A minibinder against a Streptomyces GntR C-terminal domain-containing protein

The surface that the binder covered on this Streptomyces GntR C-terminal domain-containing protein was a helical patch of mostly nonpolar side chains, with acidic residues and arginines alongside. All structures and binding outcomes described here were computed, and none was measured.

Target sequence: MRDLADVRSVIEPPAAHRVALHRTEQDLHALQTALAAKARAHTHSSADAAEADASFHRTPFNTTGNDMLARMDLLLEPGLRVRDRVVHAHEQIDDPVPSHRAVLDAVRDQDPARAEIAMLDLLAKAVHDLDQVTRAPDSARRP

Starting binder, 65 residues: NHLSERQMDEMAEIAREMILQAVRDGDPALARRLFRAVSRYLARLFRRAGDPHPERRVAVLRSAL

In silico complex, binder last:
Amino acid sequence: MRDLADVRSVIEPPAAHRVALHRTEQDLHALQTALAAKARAHTHSSADAAEADASFHRTPFNTTGNDMLARMDLLLEPGLRVRDRVVHAHEQIDDPVPSHRAVLDAVRDQDPARAEIAMLDLLAKAVHDLDQVTRAPDSARRP
Amino acid sequence: NHLSERQMDEMAEIAREMILQAVRDGDPALARRLFRAVSRYLARLFRRAGDPHPERRVAVLRSAL
Repeated sequence: MRDLADVRSVIEPPAAHRVALHRTEQDLHALQTALAAKARAHTHSSADAAEADASFHRTPFNTTGNDMLARMDLLLEPGLRVRDRVVHAHEQIDDPVPSHRAVLDAVRDQDPARAEIAMLDLLAKAVHDLDQVTRAPDSARRP
Repeated sequence: NHLSERQMDEMAEIAREMILQAVRDGDPALARRLFRAVSRYLARLFRRAGDPHPERRVAVLRSAL
């Protein structure tokens, strides 16, 4: 779990910086759509929440036309699926909307430094929330 | 877990190129951070996928340093 978060913390904040610099209205719309889907799914469907989260985080990698950045999804997706199986249904996390909205707002405002910081904070919150779930003894035995 | 041998090799190649890019950019500290984080991530992921020698597969990342 920590290993995935460490990789994400190295690569996703610079990607957020880039999308804030170069975003199109299509990029912004994609982030807005994914965030709305996250908000709808947060308390109702863990599968829909995972898909919306993936869509939100994929957008910075897909927006530059850079084949290397577009291939980052291939690197991260399998680890995210493993994480989701471990923390499904028992994820006792806070509402993810405020931290994700902070990233979206920075991108909308074309503020790359703020976008980078917001993504770092988002990822730090995700690690904290995951640590809360995985500290419970019975959660360690669930498939 | 649907990782084939080809997919695992492709993931290792992507990771190696990320590390090489950090070296080319003149940021050896970033290159080492990526190397450590991605090697641990991939080794664990490949082990869960049934790779009998995940450390061998990720060893190619050292060539980027």

The binder met this patch with two helices. Its first lay along the target's Met68 to Pro78, while its second reached the target's Asp3 to Val10 as well as Leu75 to Val82. Each design was made from the best one so far, called the parent, and compared with it.

Lysine in place of the binder's Leu45 likely made a looser binder than the parent, here the starting design. The second-helix leucine had rested against the target's Pro78, whereas lysine found no lasting partner, and the binder's Tyr41 lost hydrogen bonds to the target backbone at Leu75 and Leu76. A charged side chain was probably a poor match for the nonpolar proline ring.

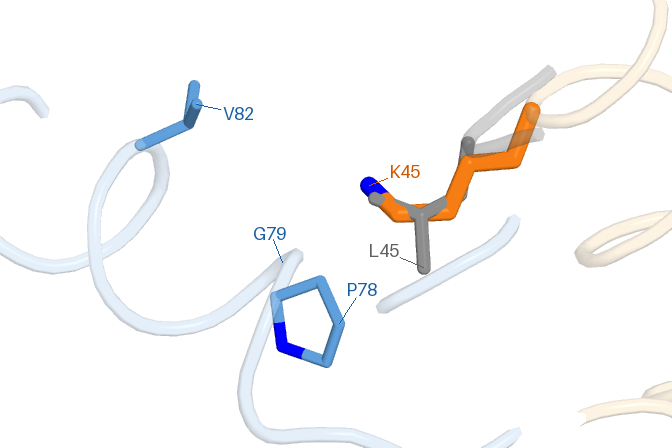
Lysine (orange) in place of the binder's Leu45 (gray), with the target's Pro78, Gly79 and Val82 in blue. Here and below, any dashes link polar atoms that lie close in one sampled model; some don't hold up in repeat predictions, and the text doesn't count them.

Given aspartate in place of Ile14, in the binder's first helix, the design was expected to bind about as well as the parent. Nonpolar contact with the target's Arg71 and Leu74 gave way to a salt bridge with that arginine, while the binder's Arg40 lost its bridge to the target's Asp3. Gains and losses may have cancelled, and the parent stayed.

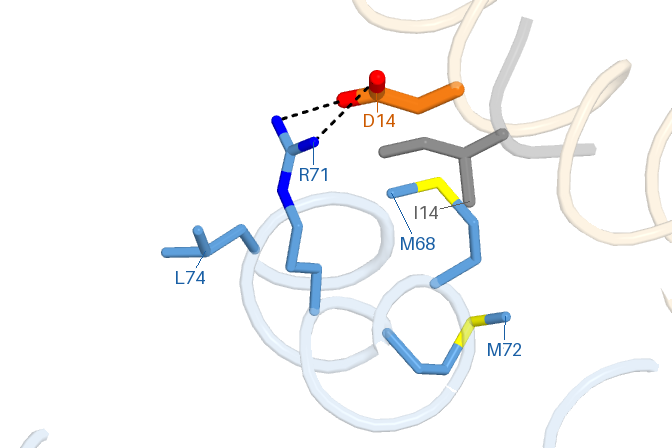
Aspartate in place of the binder's Ile14, with the target's Met68, Arg71, Met72 and Leu74.

Set against the parent, arginine in place of the binder's Glu10 gave better predicted binding. The first-helix glutamate had only grazed the target's Arg71 and Leu74, and arginine held no steady contact. Elsewhere the binder's Arg33 met the target's Val10, and the binder's Ile14 eased away from the target's Arg71. These contacts did not clearly explain the gain, but the design became the parent.

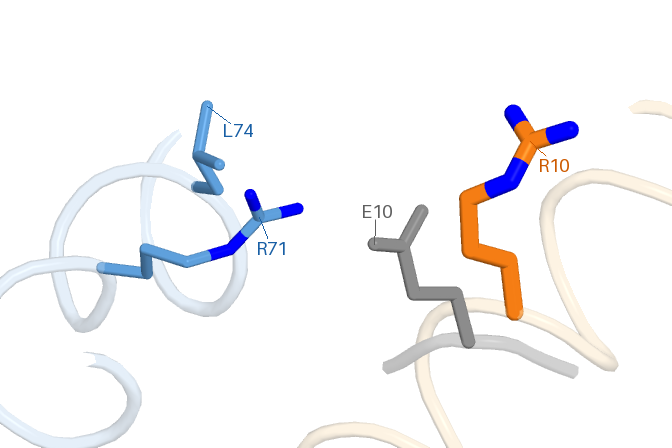
Arginine in place of the binder's Glu10, with the target's Arg71 and Leu74.

Alanine in place of the binder's Leu20 left predicted binding neither tighter nor looser than the parent's. Neither side chain engaged the target from this first-helix position, which probably explained the indifference. Leucine was retained.

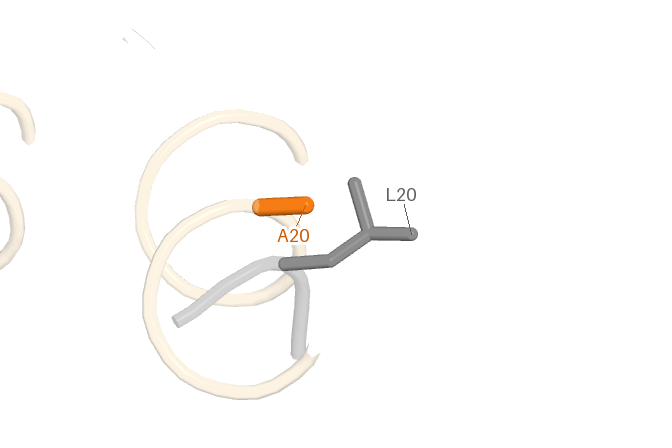
Alanine in place of the binder's Leu20, with no target residue near enough to draw.

With tryptophan in place of Leu34, in the binder's second helix, the design was expected to fall far short of the parent. Leucine had sat against the target's Val10. Tryptophan also reached the target's Ile11 and Leu69, but the binder's Arg33 lost touch with Val10. The large ring may have crowded a site that leucine already fitted.

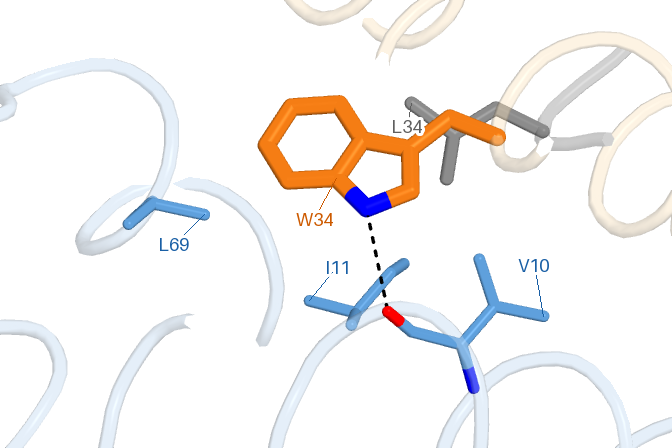
Tryptophan in place of the binder's Leu34, with the target's Val10, Ile11 and Leu69.

Compared with the parent, glutamine in place of the binder's Glu17 was computed to be about equivalent. A faint contact with the target's Met68 became a faint one with its Arg71. The charge at this first-helix position seemed to matter little, and the substitution was not kept.

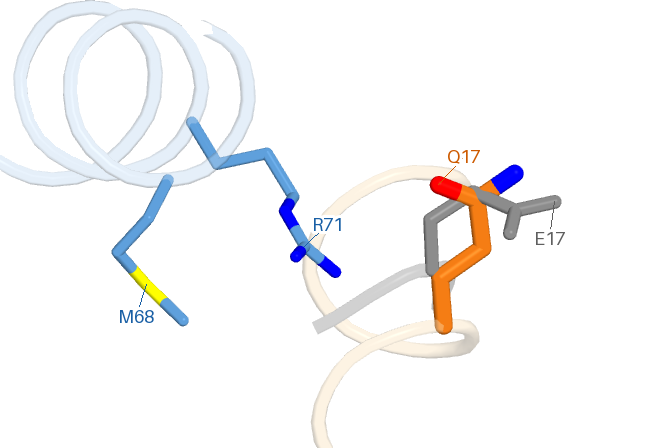
Glutamine in place of the binder's Glu17, with the target's Met68 and Arg71.

Valine in place of the binder's Ile14 was predicted to make a tighter binder than the parent. In that parent isoleucine only brushed the target's Arg71, whereas valine settled against Arg71, Leu74 and Leu75. The shorter nonpolar side chain probably let the first helix sit more snugly, outweighing a hydrogen bond lost between the binder's Tyr41 and the target's Leu76 backbone. Valine was carried forward.

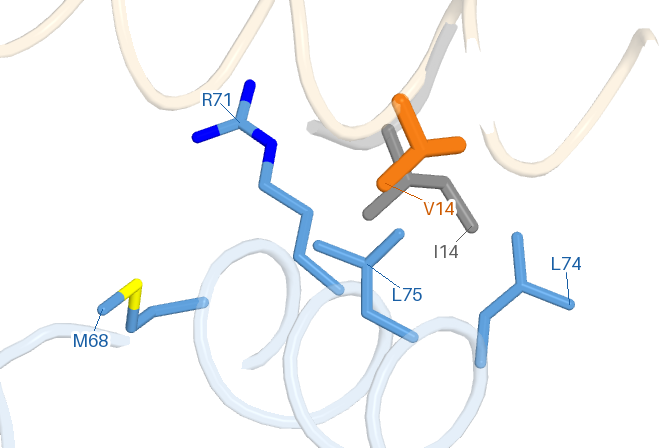
Valine in place of the binder's Ile14, with the target's Met68, Arg71, Leu74 and Leu75.

Given valine in place of the binder's Tyr41, the design was expected to bind far more weakly than the parent. From the second helix, tyrosine had spanned the target's Asp3, Leu4, Val7, Leu75, Leu76 and Gly79, hydrogen bonding to the backbone of Leu75 and Gly79. With valine the binder could not be placed reliably, which suggested that the ring and its hydroxyl had anchored the interface.

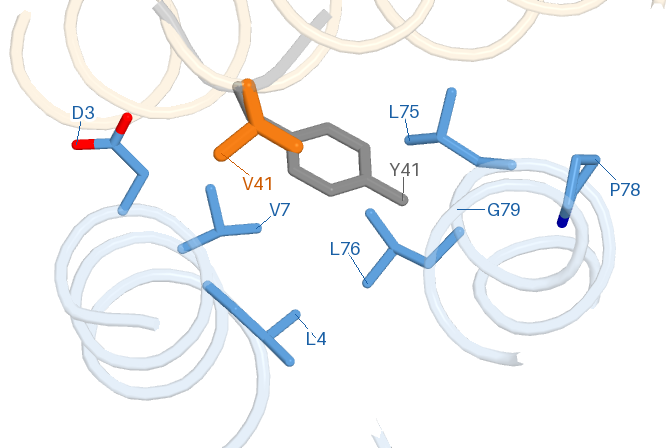
Valine in place of the binder's Tyr41, with target residues including Leu4, Val7, Leu75 and Gly79.

Arginine in place of Gln7 and tryptophan in place of Met18, made together in the binder's first helix, gave better predicted binding than the parent. Glutamine had lacked a stable partner, while arginine formed a salt bridge with the target's Glu77, albeit near the like charge of its Arg81. Methionine had touched the target's Leu75, while tryptophan spread over Ile11, Met68, Arg71 and Leu75. The charge pair, the broader packing or both could have helped, since neither substitution was tried alone. Both passed into the new parent.

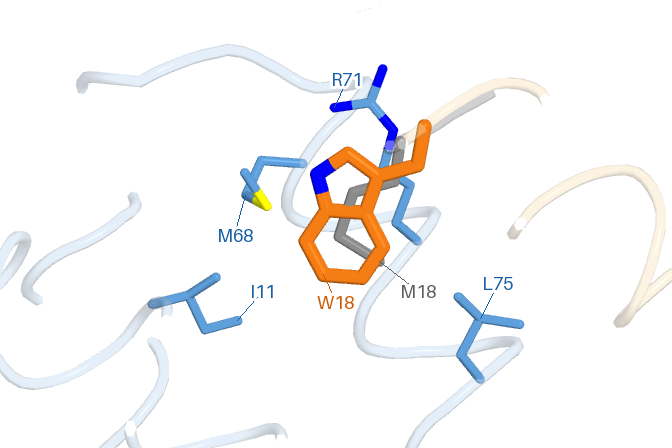
Tryptophan in place of the binder's Met18, with the target's Ile11, Met68, Arg71 and Leu75.

Tyrosine in place of the binder's Ala37 likely made a much looser binder than this parent. The second-helix alanine had lain against the target's Asp6 and Val7. Tyrosine added the target's Val10, but the binder's Met11 came off the target's Pro78. Bulk where the helices approached closely may have disturbed the fit farther away.

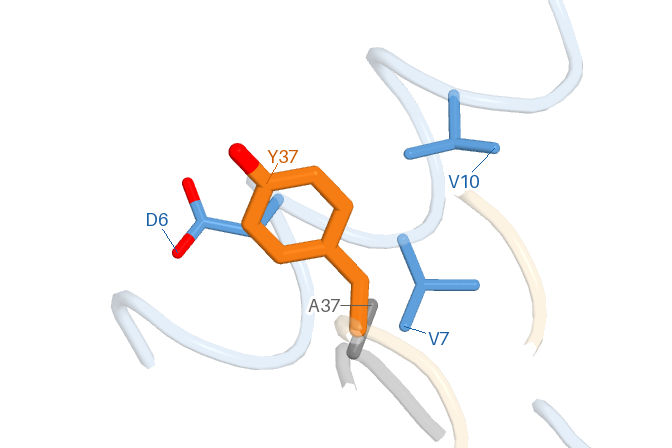
Tyrosine in place of the binder's Ala37, with the target's Asp6, Val7 and Val10.

With valine in place of the binder's Leu34, binding was expected to fall well below the parent's. Valine scarcely reached the target's Val10, on which leucine had rested. Contacts on the first helix also rearranged, with the binder's Met11 and Val14 leaving the target's Leu74. As both a larger and a smaller side chain had fared badly, the site appeared to need something close to leucine's size and shape.

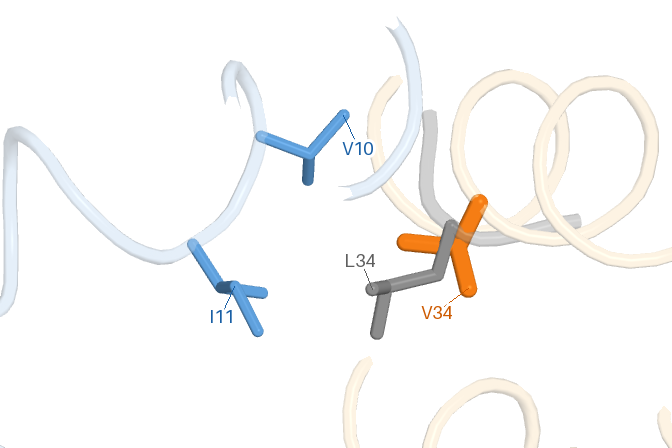
Valine in place of the binder's Leu34, with the target's Val10 and Ile11.

Relative to the parent, proline in place of the binder's Arg40 was computed to be far worse. Arginine's salt bridge to the target's Asp6 was replaced by a glancing contact with its Asp3. The whole binder shifted, losing the bridge to the target's Glu77 and contacts at its Pro78 and Val82. Proline cannot donate a backbone hydrogen bond, so it may have distorted the second helix as well as removing the charge.

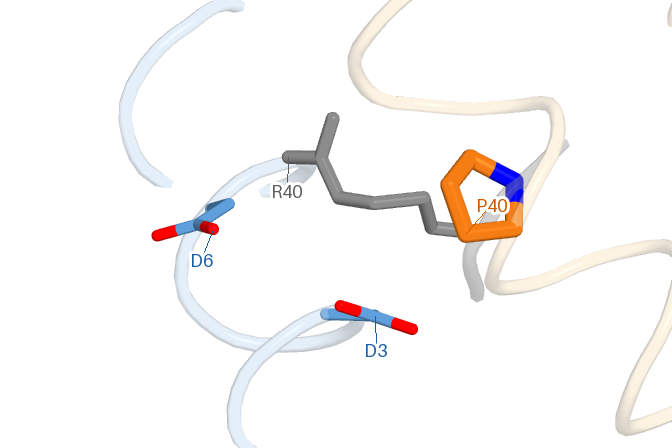
Proline in place of the binder's Arg40, with the target's Asp3 and Asp6.

Glutamate in place of the binder's Arg40 was predicted to make a far looser binder than the parent. It set a negative charge beside the target's Asp6 where the salt bridge had been, with no other contacts changing. Glutamate suits a helix, so this design pointed more directly to the value of a positive charge here.

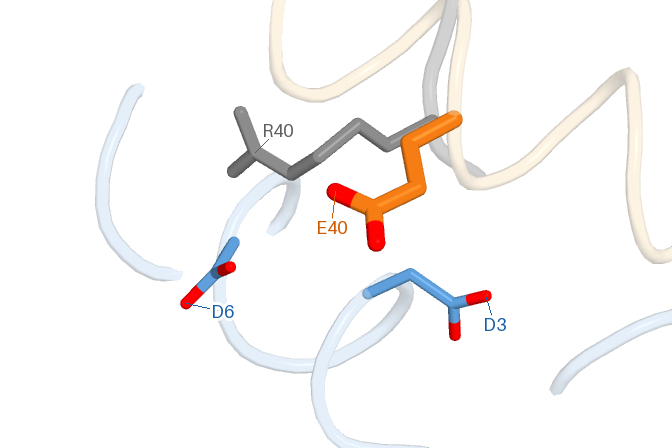
Glutamate in place of the binder's Arg40, with the target's Asp3 and Asp6.

Given arginine in place of Leu3, in the loop before the binder's first helix, the design was expected to trail the parent by a wide margin. Leucine had leaned on the target's Pro78, but arginine made no persistent contact, and the binder's Tyr41 lost touch with the target's Leu76. Nonpolar cover for the proline seemed to matter even when it came from a loop.

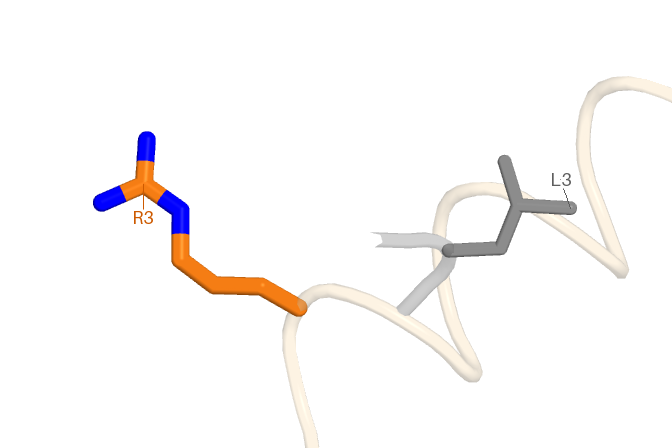
Arginine in place of the binder's Leu3, with the old binder laid onto the new pose and no target residue near enough to draw.

Against the parent, tyrosine in place of the binder's Met11 gave much worse modelled binding. From the first helix, methionine had lain across the target's Leu74, Leu75 and Pro78, and tyrosine gave up Leu74. The binder's Leu3 and Arg7 also lost their respective target partners, Pro78 and Glu77. A rigid ring probably could not follow this surface as the flexible methionine had.

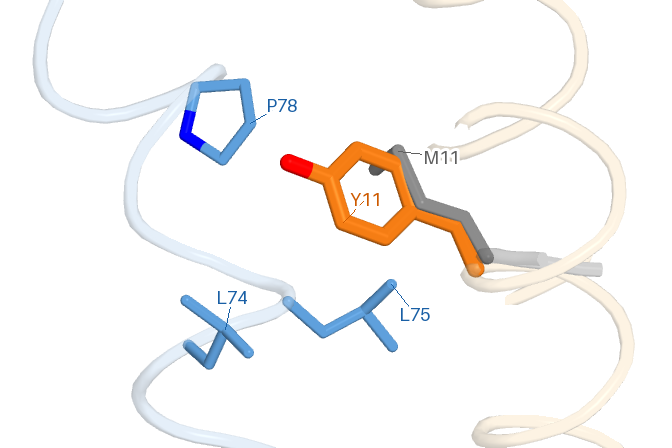
Tyrosine in place of the binder's Met11, with the target's Leu74, Leu75 and Pro78.

Proline in place of the binder's Arg48 likely made a far looser binder than the parent. Arginine had lain against the target's Val82, and proline kept no contact. New interactions elsewhere, with the target's Met72, Leu75 and Leu76, did not compensate. The cause could have been the lost contact, strain in the second helix, or both.

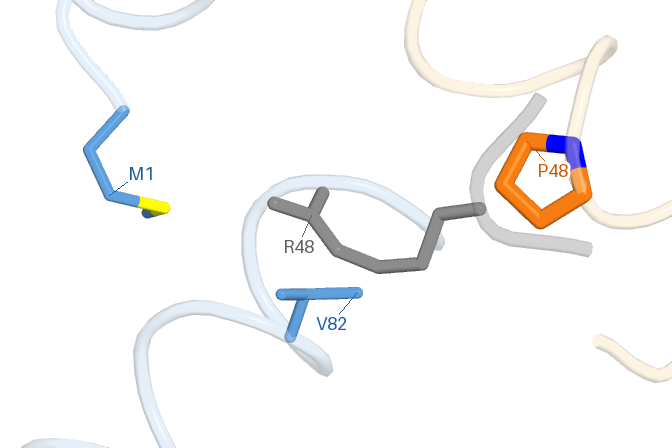
Proline in place of the binder's Arg48, with the target's Met1 and Val82.

With threonine in place of the binder's Tyr41, the design was expected to fall far short of the parent. As with valine, no trustworthy bound arrangement emerged. Threonine has a hydroxyl, but was presumably too short to reach the target backbone at Leu75 and Gly79 or to fill the ring's space beside the target's Leu4 and Val7.

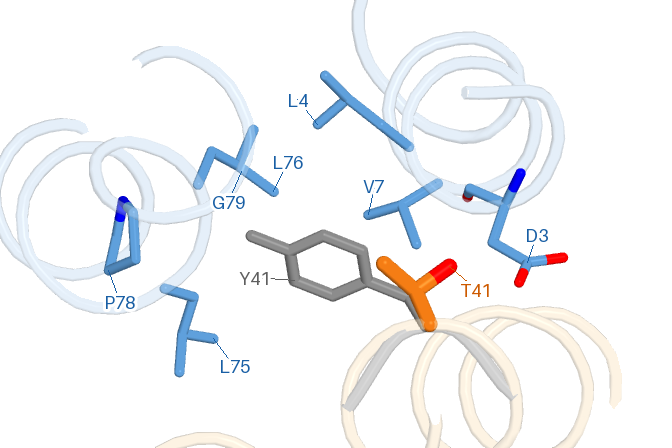
Threonine in place of the binder's Tyr41, laid onto the parent's pose, with target residues including Leu4, Val7, Leu75 and Gly79.

The best design overall carried arginine in place of both Gln7 and Glu10, valine in place of Ile14 and tryptophan in place of Met18. It was predicted to bind far better than the starting design, and its interface was modelled with confidence.

Final binder: NHLSERRMDRMAEVAREWILQAVRDGDPALARRLFRAVSRYLARLFRRAGDPHPERRVAVLRSAL

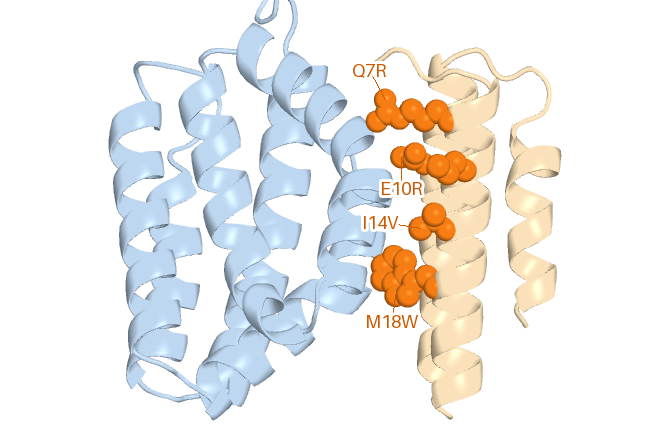
The final complex, with the target pale blue, the binder pale orange and the side chains that differ from the start as orange spheres.

The predictions favored a binder anchored by tyrosine at position 41, with its ring between the target's helices and its hydroxyl on their backbone. Around it they favored closely fitted nonpolar side chains: leucines at 3 and 45 for the target's Pro78, methionine at 11 and valine at 14 for the target's Leu74 and Leu75, leucine at 34 for the target's Val10, and a small alanine at 37. Arginine suited binder position 40, opposite the target's Asp6, and 48, beside the target's Val82. The binder's Arg7 and Trp18 were favored as a pair, and its Arg10 without a clear structural reason. The predictions argued against shrinking binder position 41, resizing 34, placing tyrosine at 11 or 37, putting a positive charge at 3 or 45 or a negative one at 40, and introducing proline into the second helix.